Fitting a nanobody to an aromatic patch with a charged rim

How does a binder cover exposed aromatic rings when charged side chains lie right beside them? The rings favor close, dry packing, while the charges need water or a polar partner. That was the problem posed by this site on a polymerase nucleotidyl transferase domain-containing protein from Nitrobacteraceae.

The target sequence, possibly one domain of that protein, was: MTDVADIPLQTLIGKLRELAPALRAAGVKRLHIFGSRARGDARPDSDLDVLVETTSREEAPRFDYFKVLHLIEDHVGVRVQISMRDLLKPRMAERIADDLIEVF

The starting nanobody was: QVQLQESGGGLVQAGGSLRLSCAASGSTFSIRHMGWYRQAPGKEREFVAAISRDGRTYYRDSVKGRFTISRDNAKNTVYLQMNSLKPEDTAVYYCAAGVRVDLNSLSYWGQGTQVTVSS

Here is the predicted structure of the unmutated complex.
């Protein structure tokens, strides 16, 4: 269990940007934050919601779910929930559109 | 501290189906997600599918619509239903479990189960 500290949003964004080369090497093309931490209404125990756009099956490097999840959680120190852009239902995409913060 | 045991592999004709199982034992309460990777001879191990504790699922593109991952939380077991199998699905399939101890993530791996799809 991660003891969730009051981590400023800009600190989370910065930490994720530090990971960009490693995340790209693990098959992440684009990364956004959304949800309560992006809106500024997170509770101390809130997960960090990230939206991942992955490489296609014809692109390298291939997406590695466990590697991406562990890279992010170990670096930011809070529990992370990954959502995949290509699995995002249209209604959900509309609901989070105003929350999205581009990391890379 | 987590042990994973795969089963269900074997030989099947193209177009056929197999169901893999992976039972977790040991310190299972710390498992956040479970999944499957596979490795064909001479190739790197690649991600196949994952399922989180809350039931969210993730798949590599080439298996979407053909493979279904599911879990039975009471049994700490994850399943991979593989339909419409193709020769390129031939590989050793490894069960994986991700745990988080304090601030560190750890991965545990099974010994693997062979899946062979004949043409």
């Amino acid at each position: 269990m991660t003891d969730v500290a009051d981590i400023p949003l800009q600190t989370l964004i910065g930490k994720l940007r530090e990971l960009a080369p490693a995340l790209r090497a693990a098959g992440v093309k684009r990364l956004h934050i959304f949800g309560s931490r992006a809106r500024g209404d997170a509770r101390p125990d809130s997960d960090l919601d990230v939206l991942v756009e992955t490489t296609s099956r014809e692109e390298a490097p291939r997406f590695d779910y466990f590697k991406v999840l562990h890279l992010i959680e170990d670096h930011v120190g809070v529990r992370v929930q990954i959502s995949m852009r290509d699995l995002l239902k249209p209604r959900m995409a509309e609901r989070i559109a105003d929350d999205l913060i581009e990391v890379f | 501290q987590v042990q994973l045991q795969e089963s269900g592999g074997g030989l099947v004709q193209a177009g056929g189906s197999l169901r893999l199982s992976c039972a977790a034992s040991g310190s299972t309460f710390s498992i956040r997600h479970m999944g499957w990777y596979r490795q064909a001879p001479g190739k790197e191990r690649e991600f196949v599918a994952a399922i989180s504790r809350d039931g969210r699922t993730y798949y590599r593109d080439s298996v979407k619509g053909r493979f279904t991952i599911s879990r039975d939380n009471a049994k700490n077991t994850v399943y991979l239903q593989m339909n419409s199998l193709k020769p390129e699905d031939t590989a050793v399939y490894y069960c994986a479990a991700g745990v988080r101890v304090d601030l560190n993530s750890l991965s545990y791996w099974g010994q693997g189960t062979q899946v062979t799809v004949s043409s």

All structures and outcomes here came from a structure prediction model, and real binding may differ. Residues are numbered sequentially along each chain, not by an antibody scheme.

A target helix presented Y65, F66, L69 and H70, followed by the acidic E73 and D74. Nearby lay a loop carrying R79 and a strand carrying I82 and M84. The nanobody met this surface with its framework and all three binding loops, the CDRs. Each variant was made from the baseline, the best design up to that point.

The first variant combined A50→V, Y58→F and R100→G. In CDR2, A50 and Y58 had rested against the target's Y65, with Y58 also touching M84 and hydrogen bonding to the I82 backbone. In CDR3, R100 had formed salt bridges to the target's E73 and D74. Predicted affinity was much lower, and the model could not place the nanobody reliably. Losing both a hydroxyl and a positive charge may have removed too many polar anchors.

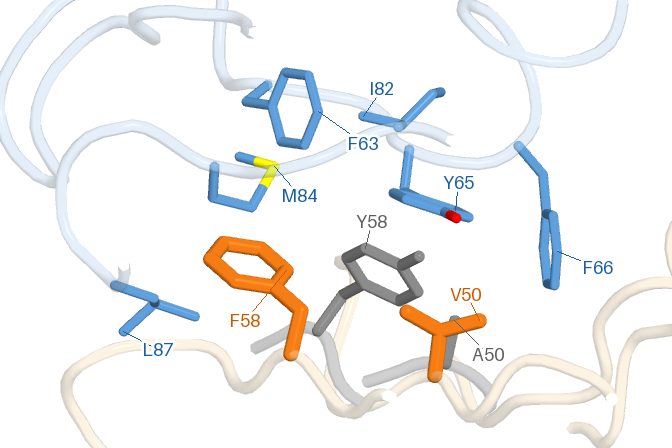
Y58→F and A50→V near target Y65, I82 and M84, with old side chains gray, new ones orange and target residues blue. Only one of the repeated predictions is pictured each time, with dashes for its possible hydrogen bonds; the description keeps to bonds found in a majority of the models.

Next came D54→L, Y58→L and S107→G. Beside Y58 in CDR2, D54 had only grazed the target's Q81, as S107 in CDR3 had grazed F66 and H70. The result was far lower predicted affinity, with no dependable binding orientation. Y58 had the most contacts to lose, making it a plausible but unproven cause.

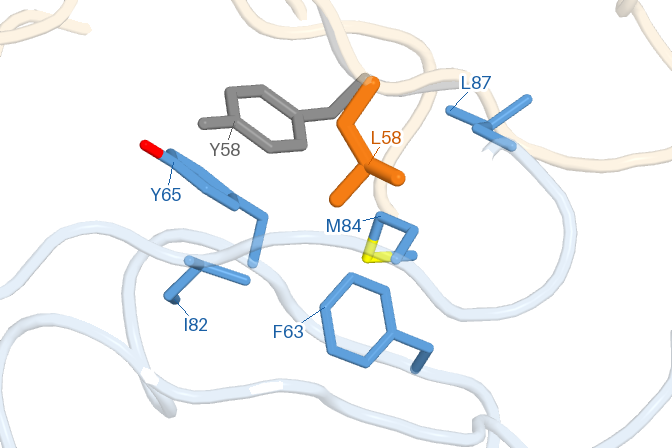
Y58→L, overlaid on the baseline pose, among target F63, Y65 and M84.

A96→L and S107→Y enlarged two CDR3 residues facing the target's F66, which A96 had packed against and S107 had just reached. Predicted affinity fell sharply, and the complex became uncertain. There may have been too little room around F66 for both larger side chains.

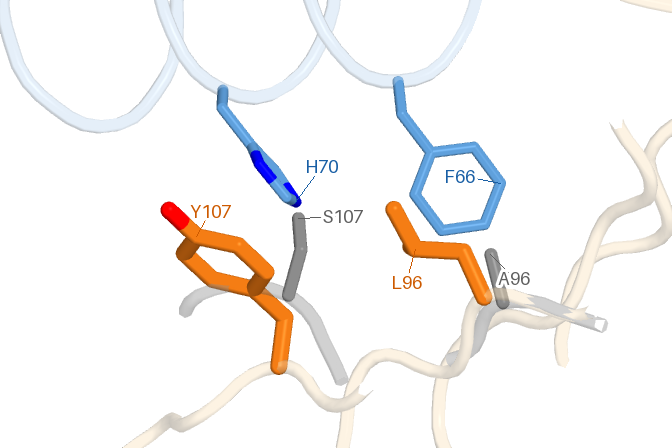
S107→Y and A96→L, overlaid on the baseline pose, beside target F66 and H70.

Another variant carried R32→E, G98→N and R100→H. R32 in CDR1 had lain against the target's R79 despite their like charges, G98 had skimmed F66 and H70, and R100 had paired with the helix's acids. This combination had much lower predicted affinity and no trustworthy structure. Any relief of the repulsion at position 32 was apparently outweighed.

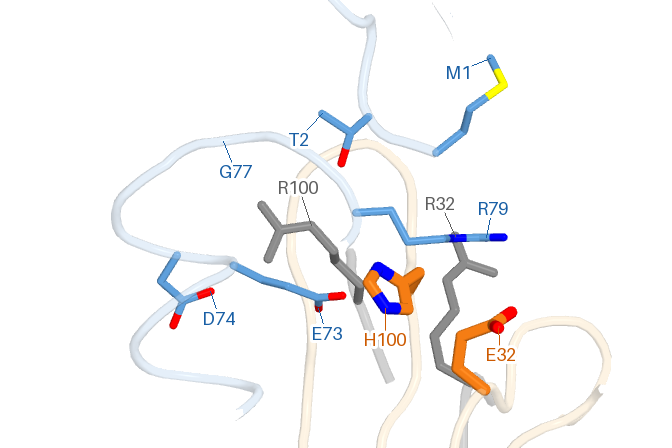
R100→H and R32→E, superimposed on the baseline pose, near target E73, D74 and R79.

M34→L, A96→W and S105→Y followed. M34 in CDR1 had brushed the target's F66 and A96 had sat against it, while S105 in CDR3 had touched H70 and hydrogen bonded to D74. Predicted affinity dropped a long way. No clear docking emerged, perhaps because two large rings crowded the helix.

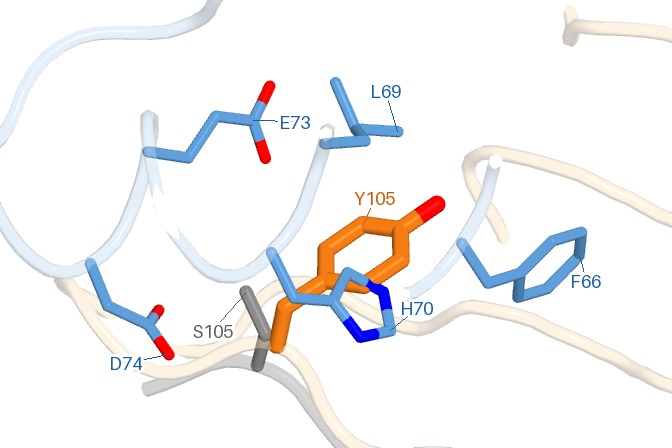
S105→Y, placed on the baseline pose, beside target H70, E73 and D74.

R32→P, R56→F and S107→G changed one residue in each CDR. R32 had contacted the target's R79, R56 had hydrogen bonded to Q81, and S107 had lain at the edge of F66 and H70. The variant came out far lower in predicted affinity, with its placement unresolved. Proline may have distorted CDR1, and the phenylalanine side chain could not supply a hydrogen bond.

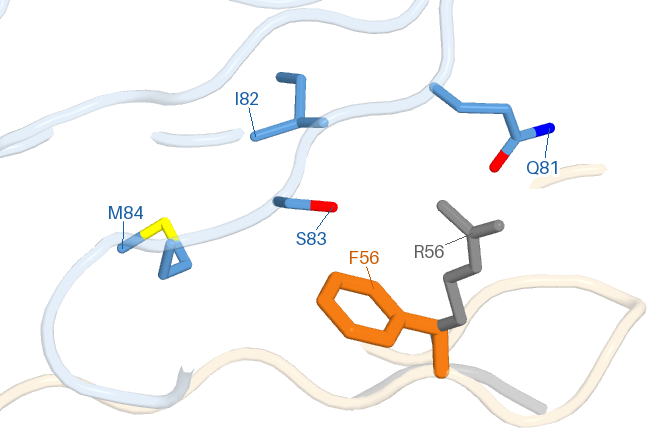
R56→F, overlaid on the baseline pose, along target Q81 to M84.

G98→E, R100→F and S107→L all lay in CDR3. G98 and S107 had made only glancing contact with the target's F66 and H70, whereas R100 had engaged E73 and D74. Predicted affinity was greatly reduced, and the model settled on no reliable arrangement. Making the loop more negative beside an acidic surface could have contributed.

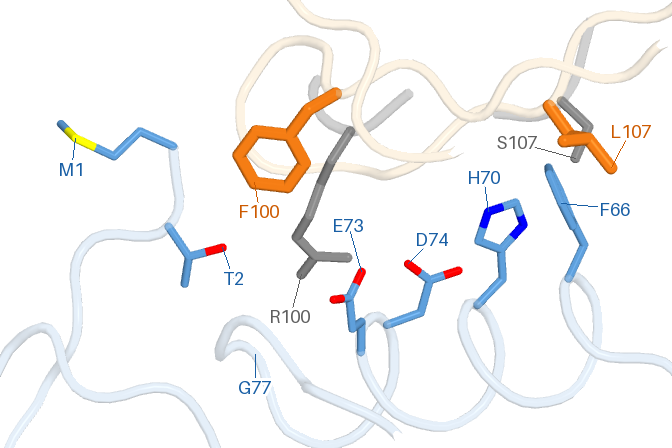
R100→F and S107→L, placed on the baseline pose, near target F66, H70, E73 and D74.

Still working from the starting design, the next variant paired G98→H with L106→I in CDR3. Both old residues had scarcely reached the target's H70, with G98 also near F66. Predicted affinity was higher, and both mutations entered the baseline. H98 packed against the target's F66, L69 and H70 and hydrogen bonded to H70 and E73, while I106 stayed peripheral. The binder's R56 and S105 also gained hydrogen bonds, to S83 and E73 respectively. A compact polar ring plausibly suited this boundary between greasy and acidic surface, although neither mutation was tested alone.

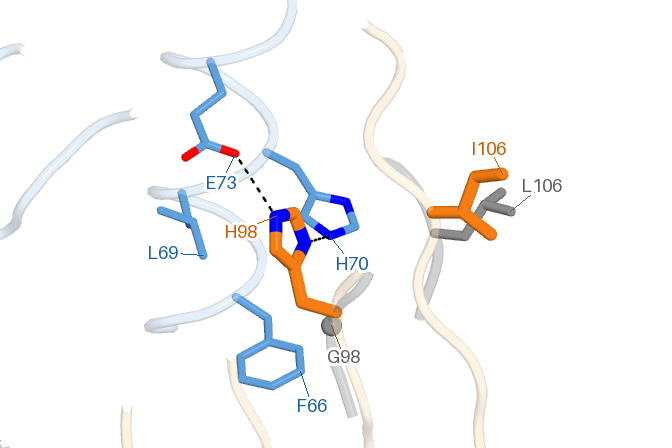
G98→H and L106→I beside target F66, L69, H70 and E73.

That baseline then received G35→L, R56→Q and A97→W. G35 in CDR1 and A97 in CDR3 had hardly touched the target's F66, and R56 had hydrogen bonded to S83. A large loss of predicted affinity followed, leaving no credible pose. The added bulk may have disturbed packing at the bases of the loops.

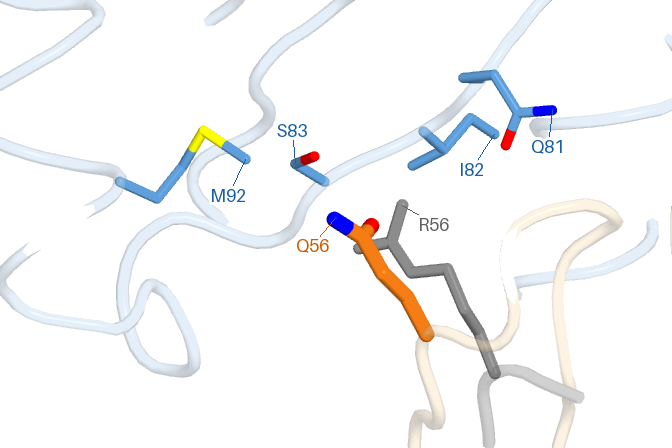
R56→Q near target Q81, I82 and S83.

L103→Y and S105→R altered CDR3, where L103 had leaned on the target's M1 and D3, and S105 had touched H70 and hydrogen bonded to E73 and D74. Predicted affinity was far lower, and the binding geometry was uncertain. Arginine complemented the acids in charge, but it may have been too long for the space serine occupied.

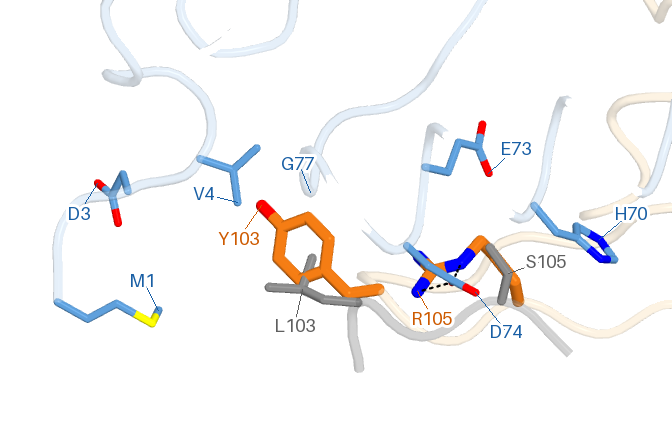
S105→R and L103→Y near target M1, D3, E73 and D74.

In the variant with A50→L, H98→R and N104→H, the old A50 had met the target's Y65, H98 had nestled against the helix, and N104 in CDR3 had brushed D74. The model gave much lower predicted affinity and no firm placement. Losing the histidine's fit or crowding Y65 could each have been responsible.

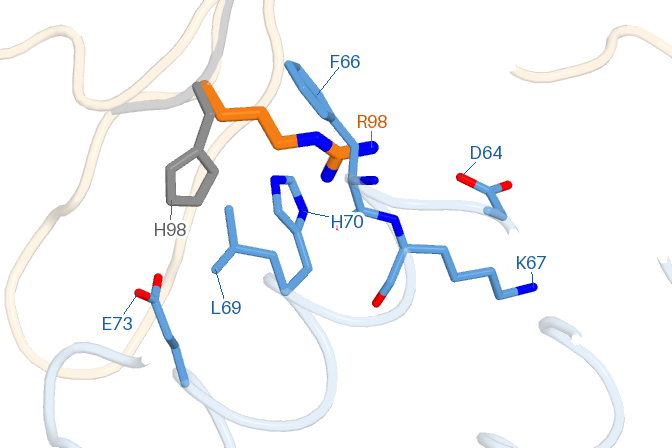
H98→R, superimposed on the baseline pose, near target F66, L69, H70 and E73.

Y58→L and S107→Y were then tried together. In this baseline, Y58 had packed against the target's Y65 and M84, and S107 had hydrogen bonded to H70. Predicted affinity fell steeply. Yet L58 reached the target's F63, Y65, I82 and M84, and Y107 packed and hydrogen bonded at F66 and H70. The cost may have lain among the neighbors, since the binder's H98 lost its hold on H70 and S105 lost its bond to E73.

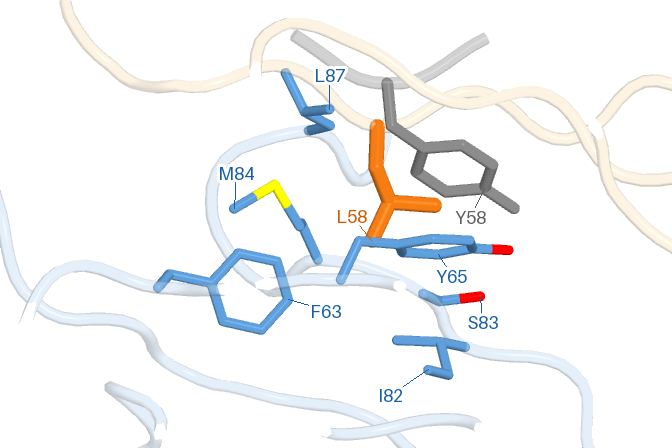
Y58→L among target F63, Y65, I82 and M84.

Next were R100→G, L103→V and S105→T. R100 had formed salt bridges with the target's D3, E73 and D74, L103 had touched M1 and D3, and S105 had bonded to the helix's acids. Predicted affinity ended up far below the baseline's, without a dependable complex. Removing the arginine side chain probably left CDR3 less well anchored, though its effect was not isolated.

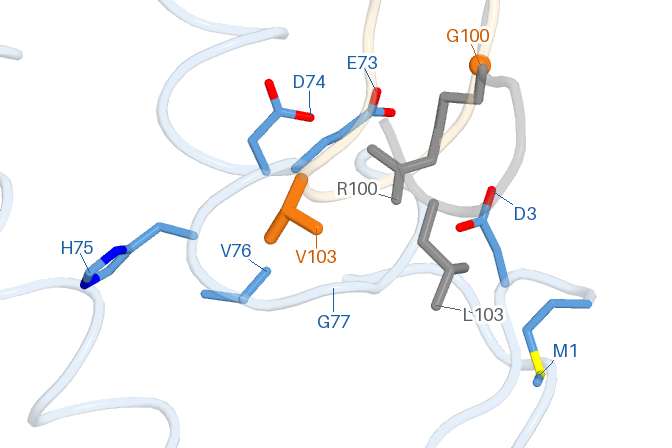
R100→G and L103→V, overlaid on the baseline pose, near target M1, D3, E73 and D74.

Y58→F came with R100→H, changing the ring against the target's Y65 and M84 and the arginine against its acids. Here predicted affinity was much lower, and the nanobody's position was in doubt. Histidine, shorter and mostly uncharged, was unlikely to reproduce the salt bridges, and the missing tyrosine hydroxyl may also have mattered.

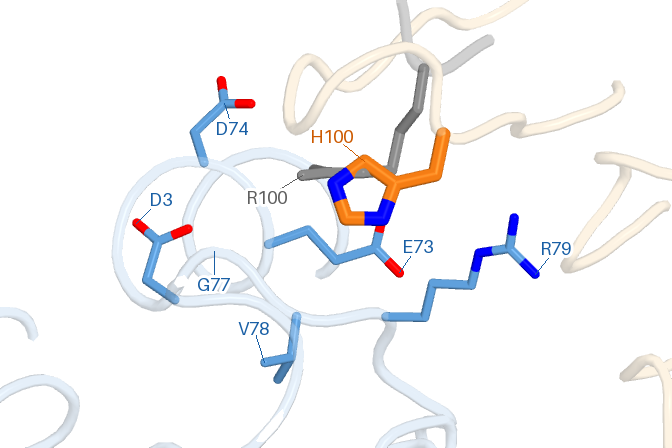
R100→H near target D3, E73, D74 and R79.

R32→D, H33→F and S105→L involved CDR1 and CDR3. R32 had lain beside the target's R79, H33 had packed against Y65, F66 and L69 while hydrogen bonding to Y65, and S105 had bonded to E73 and D74. The loss in predicted affinity was large, and no convincing orientation remained. Replacing two hydrogen bonding side chains with hydrocarbon may have outweighed any benefit of the charge reversal.

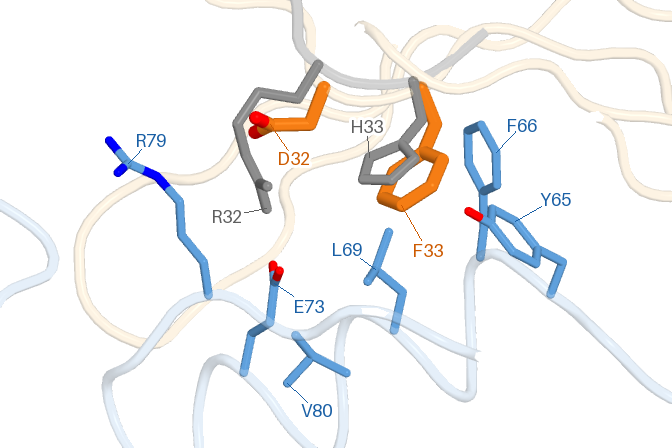
H33→F and R32→D, placed on the baseline pose, near target Y65, F66, L69 and R79.

R100→Y, L103→H and S107→L changed CDR3, where R100 had paired with the target's D3, E73 and D74, L103 had touched M1 and D3, and S107 had bonded to H70. Predicted affinity rose, and this variant became the baseline. Y100 packed against the target's E73, V78 and R79 and hydrogen bonded to the backbone of G77, V78 and R79. H103 reached the target's V4 and the G77 backbone, and L107 covered F66 and H70.

These contacts apparently compensated for the lost salt bridges, including that between the binder's K64 and the target's D86. An earlier variant with F100 and L107 had fared poorly, which was consistent with a role for the hydroxyl, but it had also carried E98, so no single mutation could take the credit.

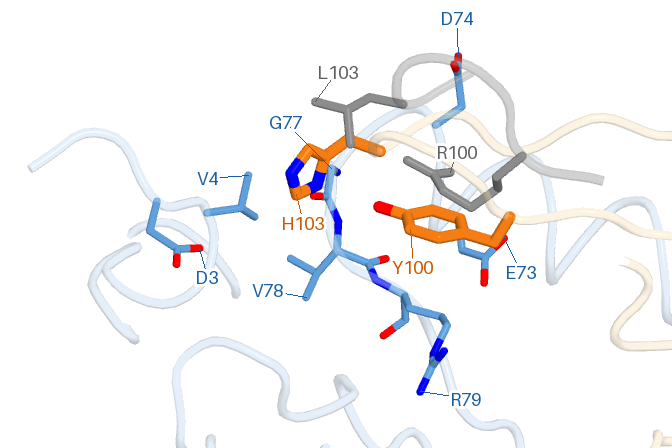
R100→Y and L103→H near target V4, E73, G77, V78 and R79.

On that background came Y58→M and H98→Y. Y58 had by now spread over the target's F63, Y65, M84 and L87, and H98 had touched L69 and bonded to E73. Predicted affinity was far lower. M58 kept Y65 and M84 but exchanged F63 and L87 for I82 and S83. Y98 kept the E73 bond and added packing, while the binder's Y100 lost contacts with E73, G77 and V78. The larger ring at 98 may have displaced its neighbor.

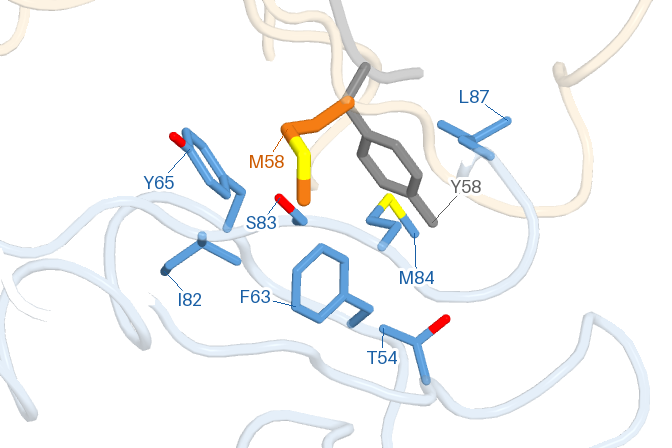
Y58→M among target F63, Y65, I82, M84 and L87.

Y58→F and Y100→I replaced two tyrosines, one on the target's hydrophobic patch around Y65 and the other along its G77 to R79 loop. Much lower predicted affinity resulted. F58 touched the target's Y65, I82 and M84 but no longer F63 or L87, and I100 merely grazed E73. The binder's H103 also lost its bond to G77, so release of that target loop was a likely contributor.

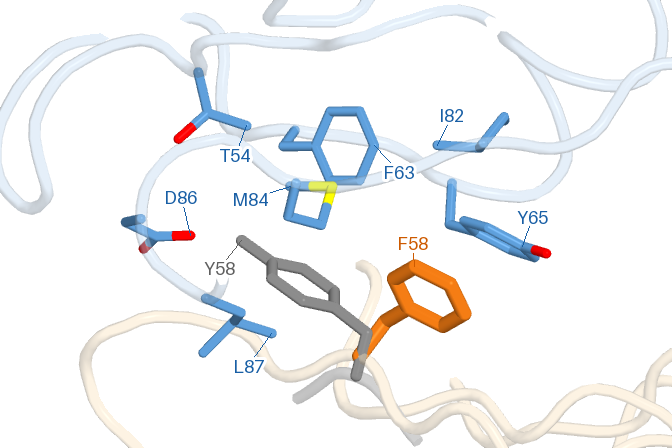
Y58→F beside target F63, Y65, I82, M84 and L87.

Y58→V, Y100→D and S105→H replaced the same tyrosines on the patch and loop, along with a serine that had hydrogen bonded to the target's H70 and E73. Predicted affinity was lower. V58 retained the target's F63, Y65 and M84, D100 formed a salt bridge with R79, and H105 touched E73 and bonded to D74. These polar contacts may have partly offset the lost backbone bonds and L87 packing.

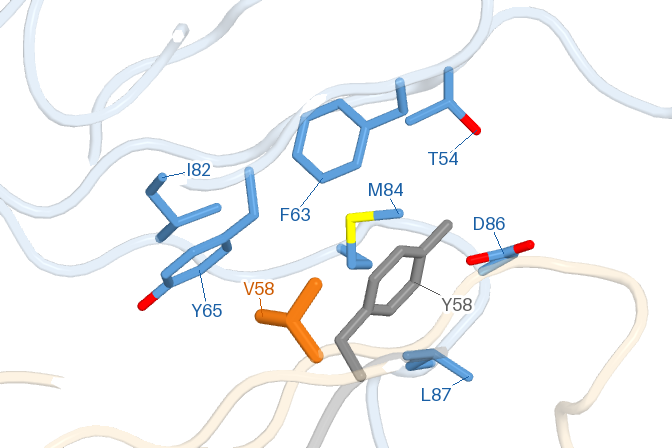
Y58→V among target F63, Y65, M84 and L87.

The best design overall carried G98→H, R100→Y, L103→H, L106→I and S107→L, all in CDR3. Its predicted affinity was much higher than that of the start, and its interface was modelled with confidence.

Its sequence was: QVQLQESGGGLVQAGGSLRLSCAASGSTFSIRHMGWYRQAPGKEREFVAAISRDGRTYYRDSVKGRFTISRDNAKNTVYLQMNSLKPEDTAVYYCAAHVYVDHNSILYWGQGTQVTVSS

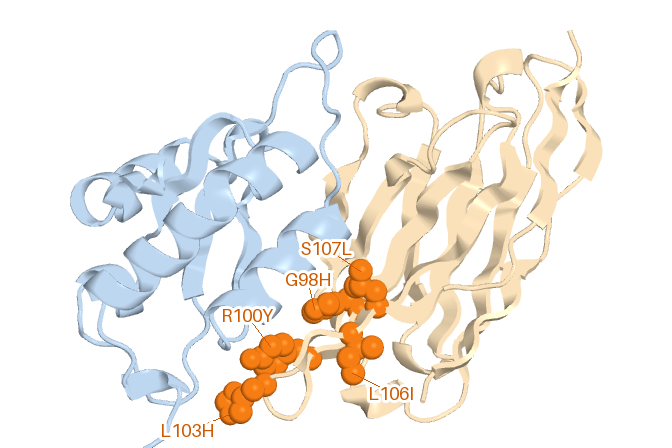
The whole final complex, with the target pale blue, the binder pale orange and side chains that differ from the start as orange spheres.

The predictions favored a binder that covered the target's aromatic patch with rings and modest aliphatic groups: F47, A50 and Y58 around Y65, and H33, Y37, A96 and L107 around F66. Toward the polar rim they favored side chains that could both pack and hydrogen bond, with histidine at 98 facing L69 and E73, a small serine at 105 beside H70 and E73, and tyrosine at 100 and histidine at 103 reaching the loop backbone. Salt bridges from position 100 were dispensable when those backbone bonds took their place.

The predictions disfavored every variant that enlarged the binder's A50 or A96, or replaced its R32, R56, Y58, H98 or S105, even with a seemingly better charge. Because mutations always came in groups, those warnings applied most firmly to the combinations tried. Added contacts were favored in CDR3, but not when they came with a loosened grip by H98 on the helix in the Y107 variant, or by Y100 on the loop in the Y98 variant.